The target is bacterial dihydrofolate reductase: MAQIILIAAMAENRVIGRDNKLIWHIPSDLRHFKQLTLGQIVVMGRRTFESIGRPLPKRTNVVITRSPHFQPEGVHVFHSLFEALEAFRKSDRIYIAGGADIYRQALPIADLMELTIVHRMYAGDAYFPEWNPSEWETVQTTHTTDTDGTQLVSLSFVTLRRVKKDEKYSYRG

The starting nanobody, numbered sequentially along its chain: QLQLVESGGGLVQAGGSMRLSCAASRNIINDVIGWHRQAPGKQRELVAKIGPAWTLYADSVKGRFTISRDNTKNTVYLQMNSLKVEDTAVYYCAALVTRTTDPYWGQGTQVTVSS

Folding the sequences together gives this model.
Amino acid sequence: MAQIILIAAMAENRVIGRDNKLIWHIPSDLRHFKQLTLGQIVVMGRRTFESIGRPLPKRTNVVITRSPHFQPEGVHVFHSLFEALEAFRKSDRIYIAGGADIYRQALPIADLMELTIVHRMYAGDAYFPEWNPSEWETVQTTHTTDTDGTQLVSLSFVTLRRVKKDEKYSYRG
Amino acid sequence: QLQLVESGGGLVQAGGSMRLSCAASRNIINDVIGWHRQAPGKQRELVAKIGPAWTLYADSVKGRFTISRDNTKNTVYLQMNSLKVEDTAVYYCAALVTRTTDPYWGQGTQVTVSS
């Protein structure tokens, strides 16, 4: 079974976008996304794909849409997240790259989350879903500083792993 | 409507320790909770923040202060060790509720560090 990984960048108020676009441009986050997803399967909703503007180079691009007429070159198109996951179930990893609706659908079945926390608050209209922190453990955190345009901004790259339900009998350290 | 109540402040000698508590009126498991402080004549400044899966500290308190939360008690703590006179301030708990940009503030608790 493929490992299902949510990959997202969000503000502290969990904003991920506004008007179907990212609301920041932070080079180290873009590099982090590329480093994790290069050579991998990346699943996204149609609106997220359109905001990127073209297929991500050197990745298997998968787009979820209910539109029967959406068939861009270089993209695998499915009408549901479930169909996409079934088609790639034998792969090692499947990255879920948004938007908000796709994150919401994938969160209950995800094994990992690769989160970038942008340590600012932004106004927006799309949000990463709330999750239950007791179901997840942090396995790695990296802090860095970069810029969004001319503004300094702090970032945290956080890897979360889903906690097994039977681990209630295990000592955790 | 979220309400925050700080407690644990008081007088402490330099080099000492103190723990502040911020009790929330509801579940805060997905909120960002922070401690800010304001010394007389100074602007309010961030001390520490805690989110669902991360913490962030001001440089002036790294290694001395620890922020933590107990979600079963809807409470966030600030453990303050190796206290200095310059840590003297009113400490405010603040919450950033999801989907907002304006935090909710507590009433504040005085911390006084004497030499």

All structures here come from modelling, and every effect on binding is predicted from those structures rather than measured.

What does Asn30Leu do, given that the binder's Asn30, in CDR1, lies against target Glu130 and hydrogen-bonds to the backbone of target Trp131?

Computed binding stays about level, and the starting design remains the current lead. Leucine gives up the hydrogen bond but touches target Glu130, Trp131 and Pro133, so the added packing may offset the loss.

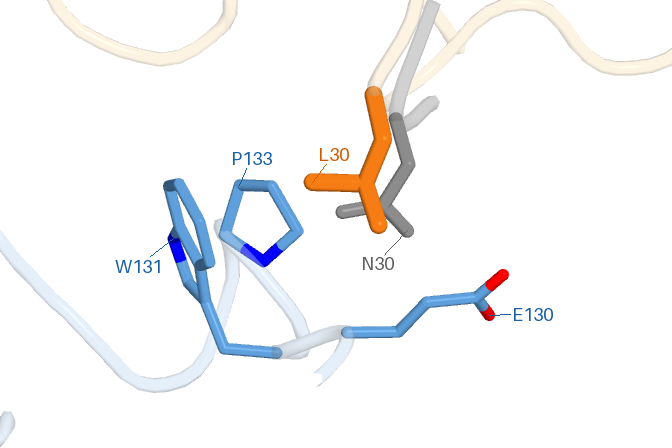
Asn30Leu, with the old side chain in gray, the new one in orange, and target Glu130, Trp131 and Pro133 in blue. Only one of the repeated predictions is pictured each time, with dashes for its possible hydrogen bonds; the description keeps to bonds found in a majority of the models.

In CDR3, the binder's Arg99 rests against target Tyr127. How does the Arg99Gly mutant fare?

Computed binding goes up, and this mutant becomes the current lead. Position 99 loses its contact with Tyr127, but its backbone now hydrogen-bonds to the backbone of target Asn13. Glycine allows conformations that other residues resist, which probably helps the loop make this bond.

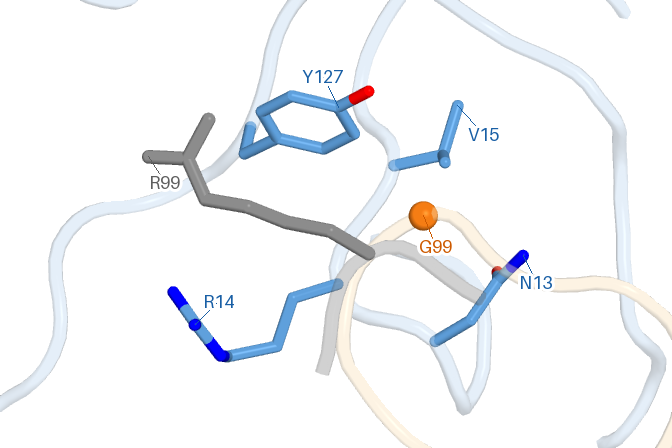
Arg99Gly beside target Asn13, Arg14, Val15 and Tyr127.

In CDR2, the binder's Pro52 meets target Trp131, and its Ala53 meets target Leu160. What follows from Pro52Leu/Ala53Leu?

Computed binding goes down sharply, and neither replacement is kept. Leu52 touches target Trp131 and Pro133, while Leu53 reaches target Trp131, Val158 and Leu160. Elsewhere, however, binder Asn30 loses its hydrogen bond to Trp131, and binder Lys49 and Leu96 stop packing against target Glu12. The added bulk may shift the whole nanobody, though this mutant cannot show how much each leucine contributes.

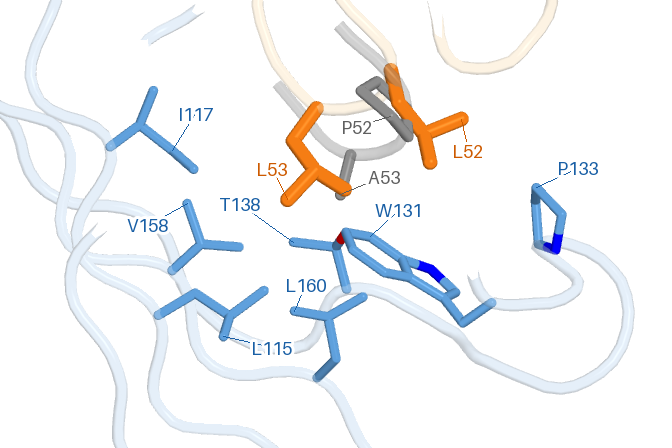
Pro52Leu/Ala53Leu among target residues including Trp131, Pro133, Val158 and Leu160.

The binder's Lys49, in CDR2, lies against target Glu12 and forms a salt bridge with it. What is the effect of Lys49Asp?

This replacement sends computed binding far down, so the current lead stands. The mutant cannot be placed reliably on the target, leaving its contacts unknown. The likely trouble is that aspartate removes the salt bridge and brings a negative charge near the negative Glu12.

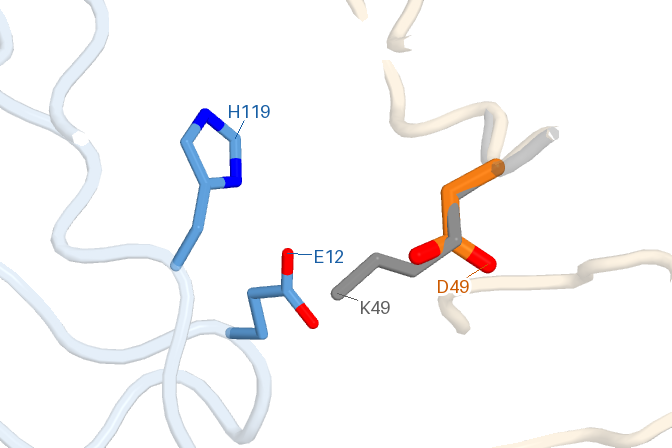
Lys49Asp laid onto the earlier design's pose, near target Glu12 and His119.

What happens when the binder's Ala53, whose methyl group touches target Leu160, takes a longer, polar side chain in Ala53Gln?

Computed binding goes down, and the mutant is set aside. Glutamine still touches Leu160, reaches target Pro133 and hydrogen-bonds to the backbone of target Trp136. These gains do not explain the decline, though fitting a long, flexible side chain here may cost more than it returns.

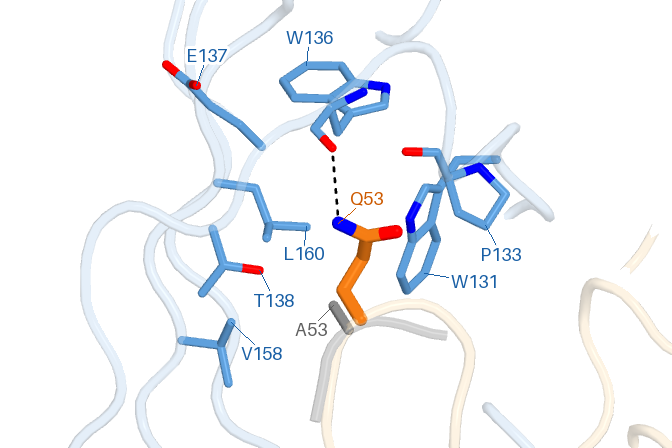
Ala53Gln with nearby target residues, including Pro133, Trp136 and Leu160.

The binder's Ile33, in CDR1, has no consistent contact with the target, while its Ala53 sits against target Leu160. How does Ile33Val/Ala53Gly compare with the current lead?

With this pair, computed binding goes up, and both replacements join Gly99 in the current lead. Val33 also lacks a lasting target contact, but the backbone of Gly53 hydrogen-bonds to target Thr138. Removing the methyl group plausibly lets CDR2 approach more closely. Valine could also act through the nanobody's own structure, so neither replacement can take the credit alone.

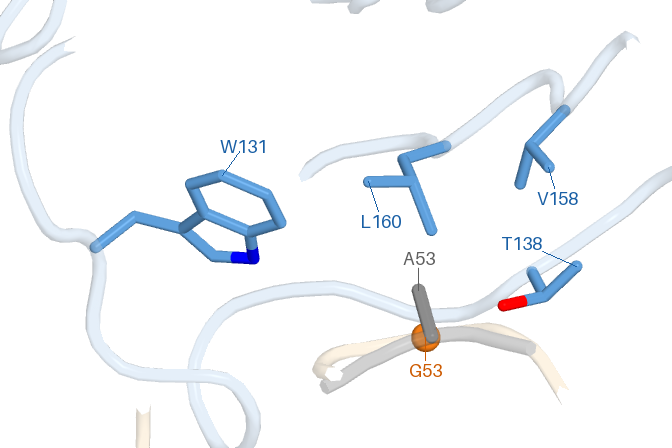
Ala53Gly facing target Trp131, Thr138, Val158 and Leu160.

The binder's Asn30 still contacts target Glu130 and bonds to the backbone of target Trp131. What comes of lengthening it by one carbon with Asn30Gln?

There is little change in computed binding, and Asn30 stays. Glutamine preserves both interactions, which suggests that the site can accommodate the same amide group on a longer stem.

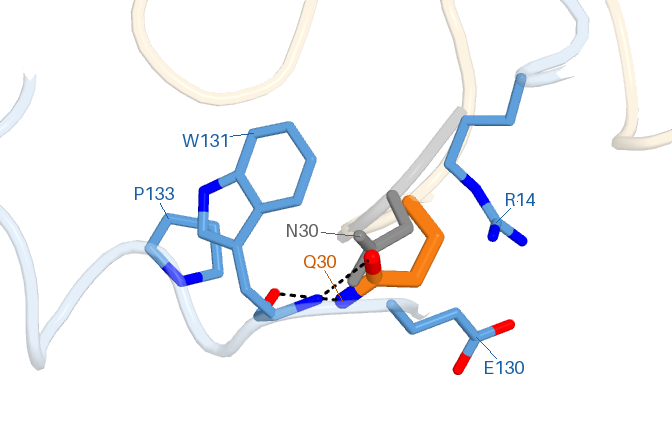
Asn30Gln alongside target Arg14, Glu130, Trp131 and Pro133.

In the current lead, Leu56 of CDR2 leans on target His119 and His143. Where does Leu56Val take computed binding?

It holds roughly steady, and leucine is retained. The shorter valine only grazes target His119, His143 and Ser156. Since looser packing makes so little difference, this contact probably contributes little.

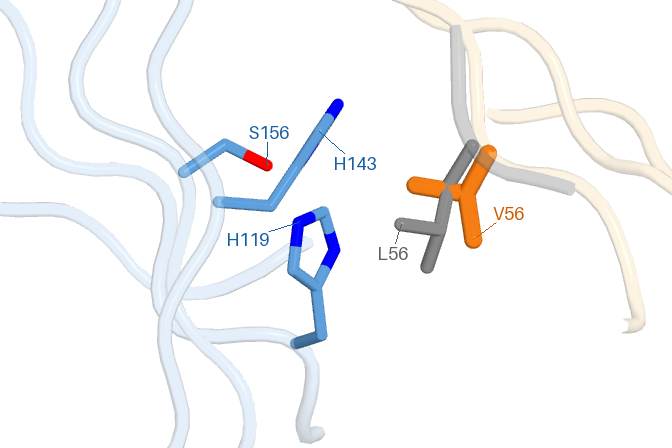
Leu56Val near target His119, His143 and Ser156.

What does Pro52Leu do as a single replacement, with the binder's Pro52 resting on target Trp131 and glycine now next to it?

Computed binding goes down, so the current lead keeps its proline. Leucine touches target Trp131 and Pro133, but binder Asn30 trades its hydrogen bond to the Trp131 backbone for one to target Glu130. That backbone bond is lost in both mutants carrying Leu52, suggesting that leucine's bulk, or the loss of proline's rigidity, disturbs the way neighbouring CDR1 sits.

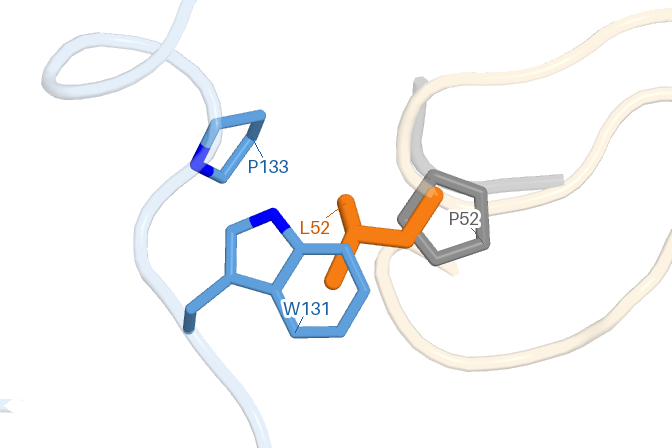
Pro52Leu next to target Trp131 and Pro133.

The binder's Gly53 hydrogen-bonds through its backbone to target Thr138. How does the design respond to Gly53Arg?

Computed binding goes down steeply, and glycine stays. Modelling yields no trustworthy arrangement of this complex. A reasonable inference is that a long, charged side chain fits poorly where the loop runs close to target Trp131 and Leu160.

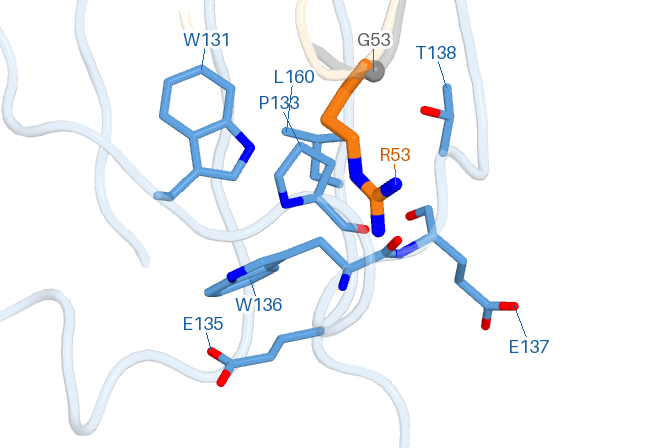
Gly53Arg superimposed on the earlier design's pose, with target residues including Trp131, Thr138 and Leu160.

The binder's Trp54, in CDR2, spreads across target Glu12, Ile117 and His119. What is the result of Trp54Arg?

The mutant is dropped because computed binding goes down by a wide margin. Its position on the target is uncertain, so no new contacts can be assigned. Arginine could in principle pair with Glu12, but it probably cannot replace the broad aromatic surface that tryptophan offers Ile117 and His119.

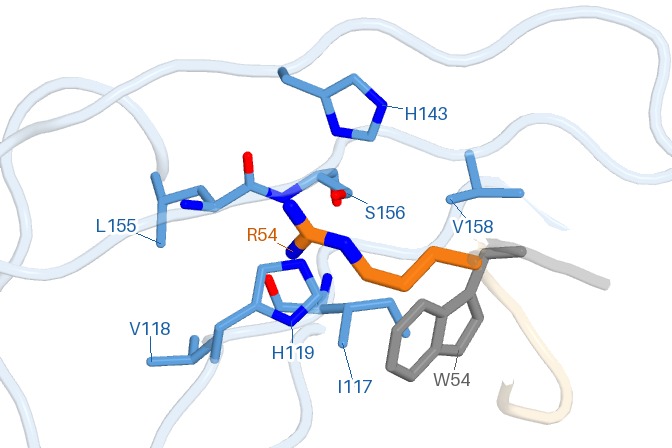
Trp54Arg placed on the earlier design's pose, among target residues including Ile117, His119 and Val158.

What about Trp54Arg/Gly99Tyr, which changes both the tryptophan covering target Glu12, Ile117 and His119 and the glycine bonded to the backbone of target Asn13?

Again computed binding goes far down, and the current lead is unchanged. No dependable structure emerges for this mutant either. Trp54Arg alone produces a large decline, so the result says little about tyrosine at position 99.

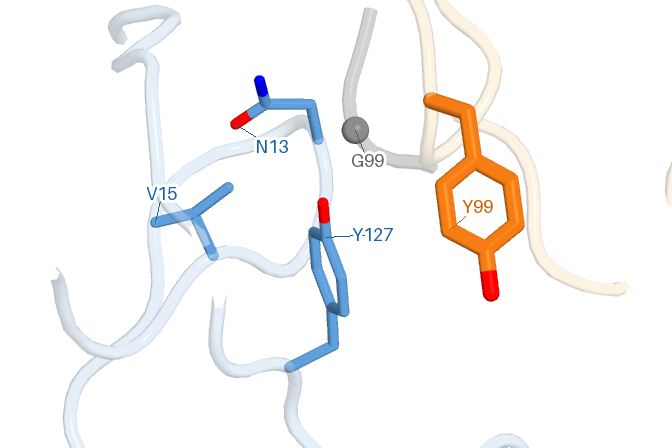
Gly99Tyr overlaid on the earlier design's pose, beside target Asn13, Val15 and Tyr127.

How does Gly53Ser turn out, adding a hydroxyl-bearing side chain where the binder's backbone bonds to target Thr138?

Computed binding is essentially unchanged, and Gly53 remains. Serine keeps the backbone bond to Thr138, touches target Trp131 and Leu160, and hydrogen-bonds to Trp131. A small side chain thus appears compatible with the loop's close approach, although its extra contacts bring no clear gain.

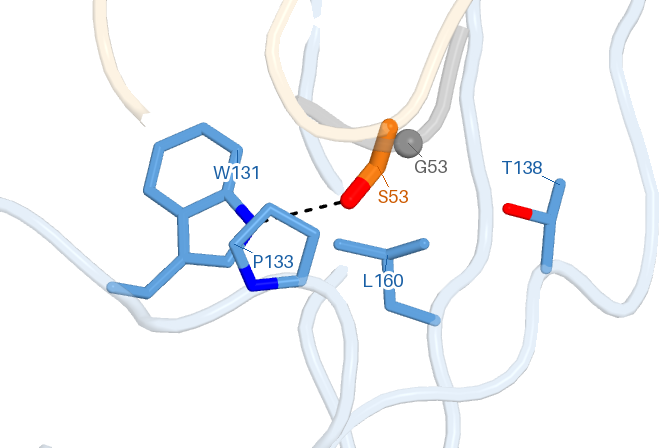
Gly53Ser with target Trp131, Pro133, Thr138 and Leu160.

In CDR3, the backbone of the binder's Thr100 hydrogen-bonds to target Asn13. What happens when Thr100Ser removes a methyl group?

Computed binding goes up, and Ser100 is carried into the current lead. Serine makes the same backbone bond to Asn13, so the contacts at this position do not account for the gain. An unbranched side chain may simply let the loop settle more easily.

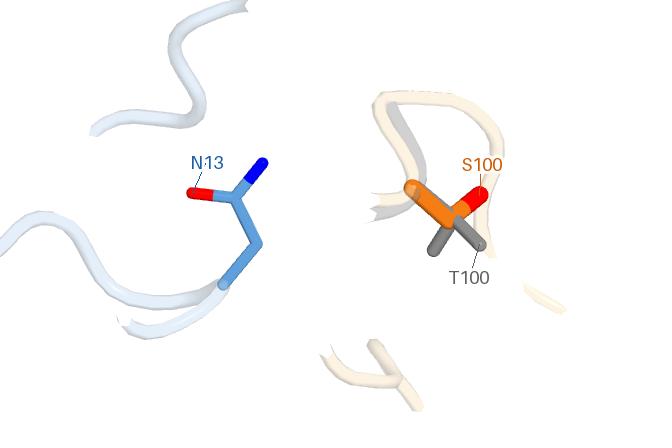
Thr100Ser beside target Asn13.

The binder's Ile29, in CDR1, sits against target Pro133, while its Val97, in CDR3, just brushes target Asn13. What does Ile29Ala/Val97Pro do?

The pair leaves computed binding about where it was, and neither replacement is adopted. Ala29 still meets Pro133, and Pro97 makes similarly faint contact with Asn13. Both positions seem tolerant, though opposing effects could be cancelling out.

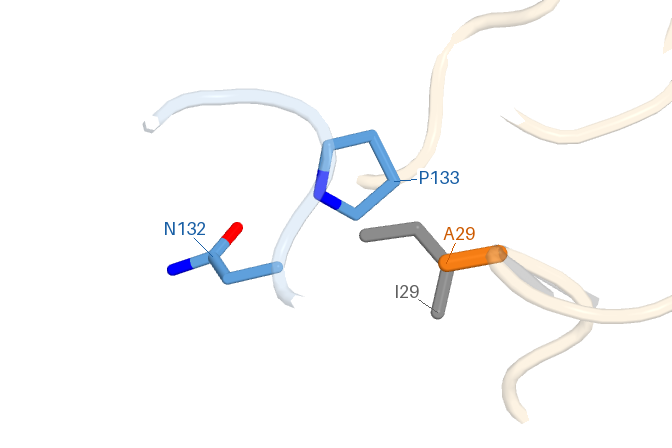
Ile29Ala near target Asn132 and Pro133.

The best design overall carries Ile33Val/Ala53Gly/Arg99Gly/Thr100Ser. Its computed binding is far above that of the starting nanobody, and its interface is predicted with confidence.

Its sequence is: QLQLVESGGGLVQAGGSMRLSCAASRNIINDVVGWHRQAPGKQRELVAKIGPGWTLYADSVKGRFTISRDNTKNTVYLQMNSLKVEDTAVYYCAALVTGSTDPYWGQGTQVTVSS

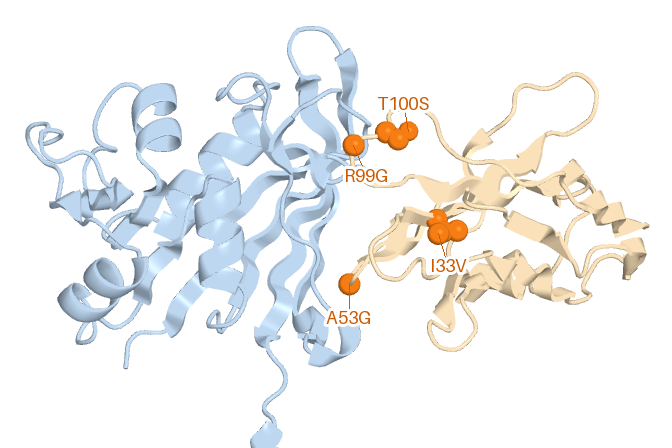
The whole final complex, with the target in pale blue, the binder in pale orange and the side chains that differ from the start as orange spheres.

Against this target, the predictions favor a binder that meets target Glu12 with a positive charge and covers the adjoining Ile117 and His119 with a large aromatic side chain. Binder Lys49 and Trp54 fill these roles. Binder Val32 and Leu96 also pack around Glu12, though their importance is untested.

Where the loops run close to the target, the predictions favor small residues and backbone hydrogen bonds. Glycine or serine at binder position 53 bonds to target Thr138, with binder Pro52 resting on target Trp131. In CDR3, Gly99 and Ser100 bond to target Asn13. In the final model, that loop also sets Thr98 against target Arg14 and Tyr127, Thr101 against target Met121 and Tyr122, and Pro103 against target Met121. There is more freedom at binder position 30, where asparagine, glutamine and leucine fare alike, and at position 56, which accepts leucine or valine.

The predictions argue against an acidic residue at binder position 49, arginine in place of Trp54, leucine in place of Pro52, and long side chains at position 53. At positions 52 and 53 especially, a larger residue can touch more of the target while computed binding still goes down.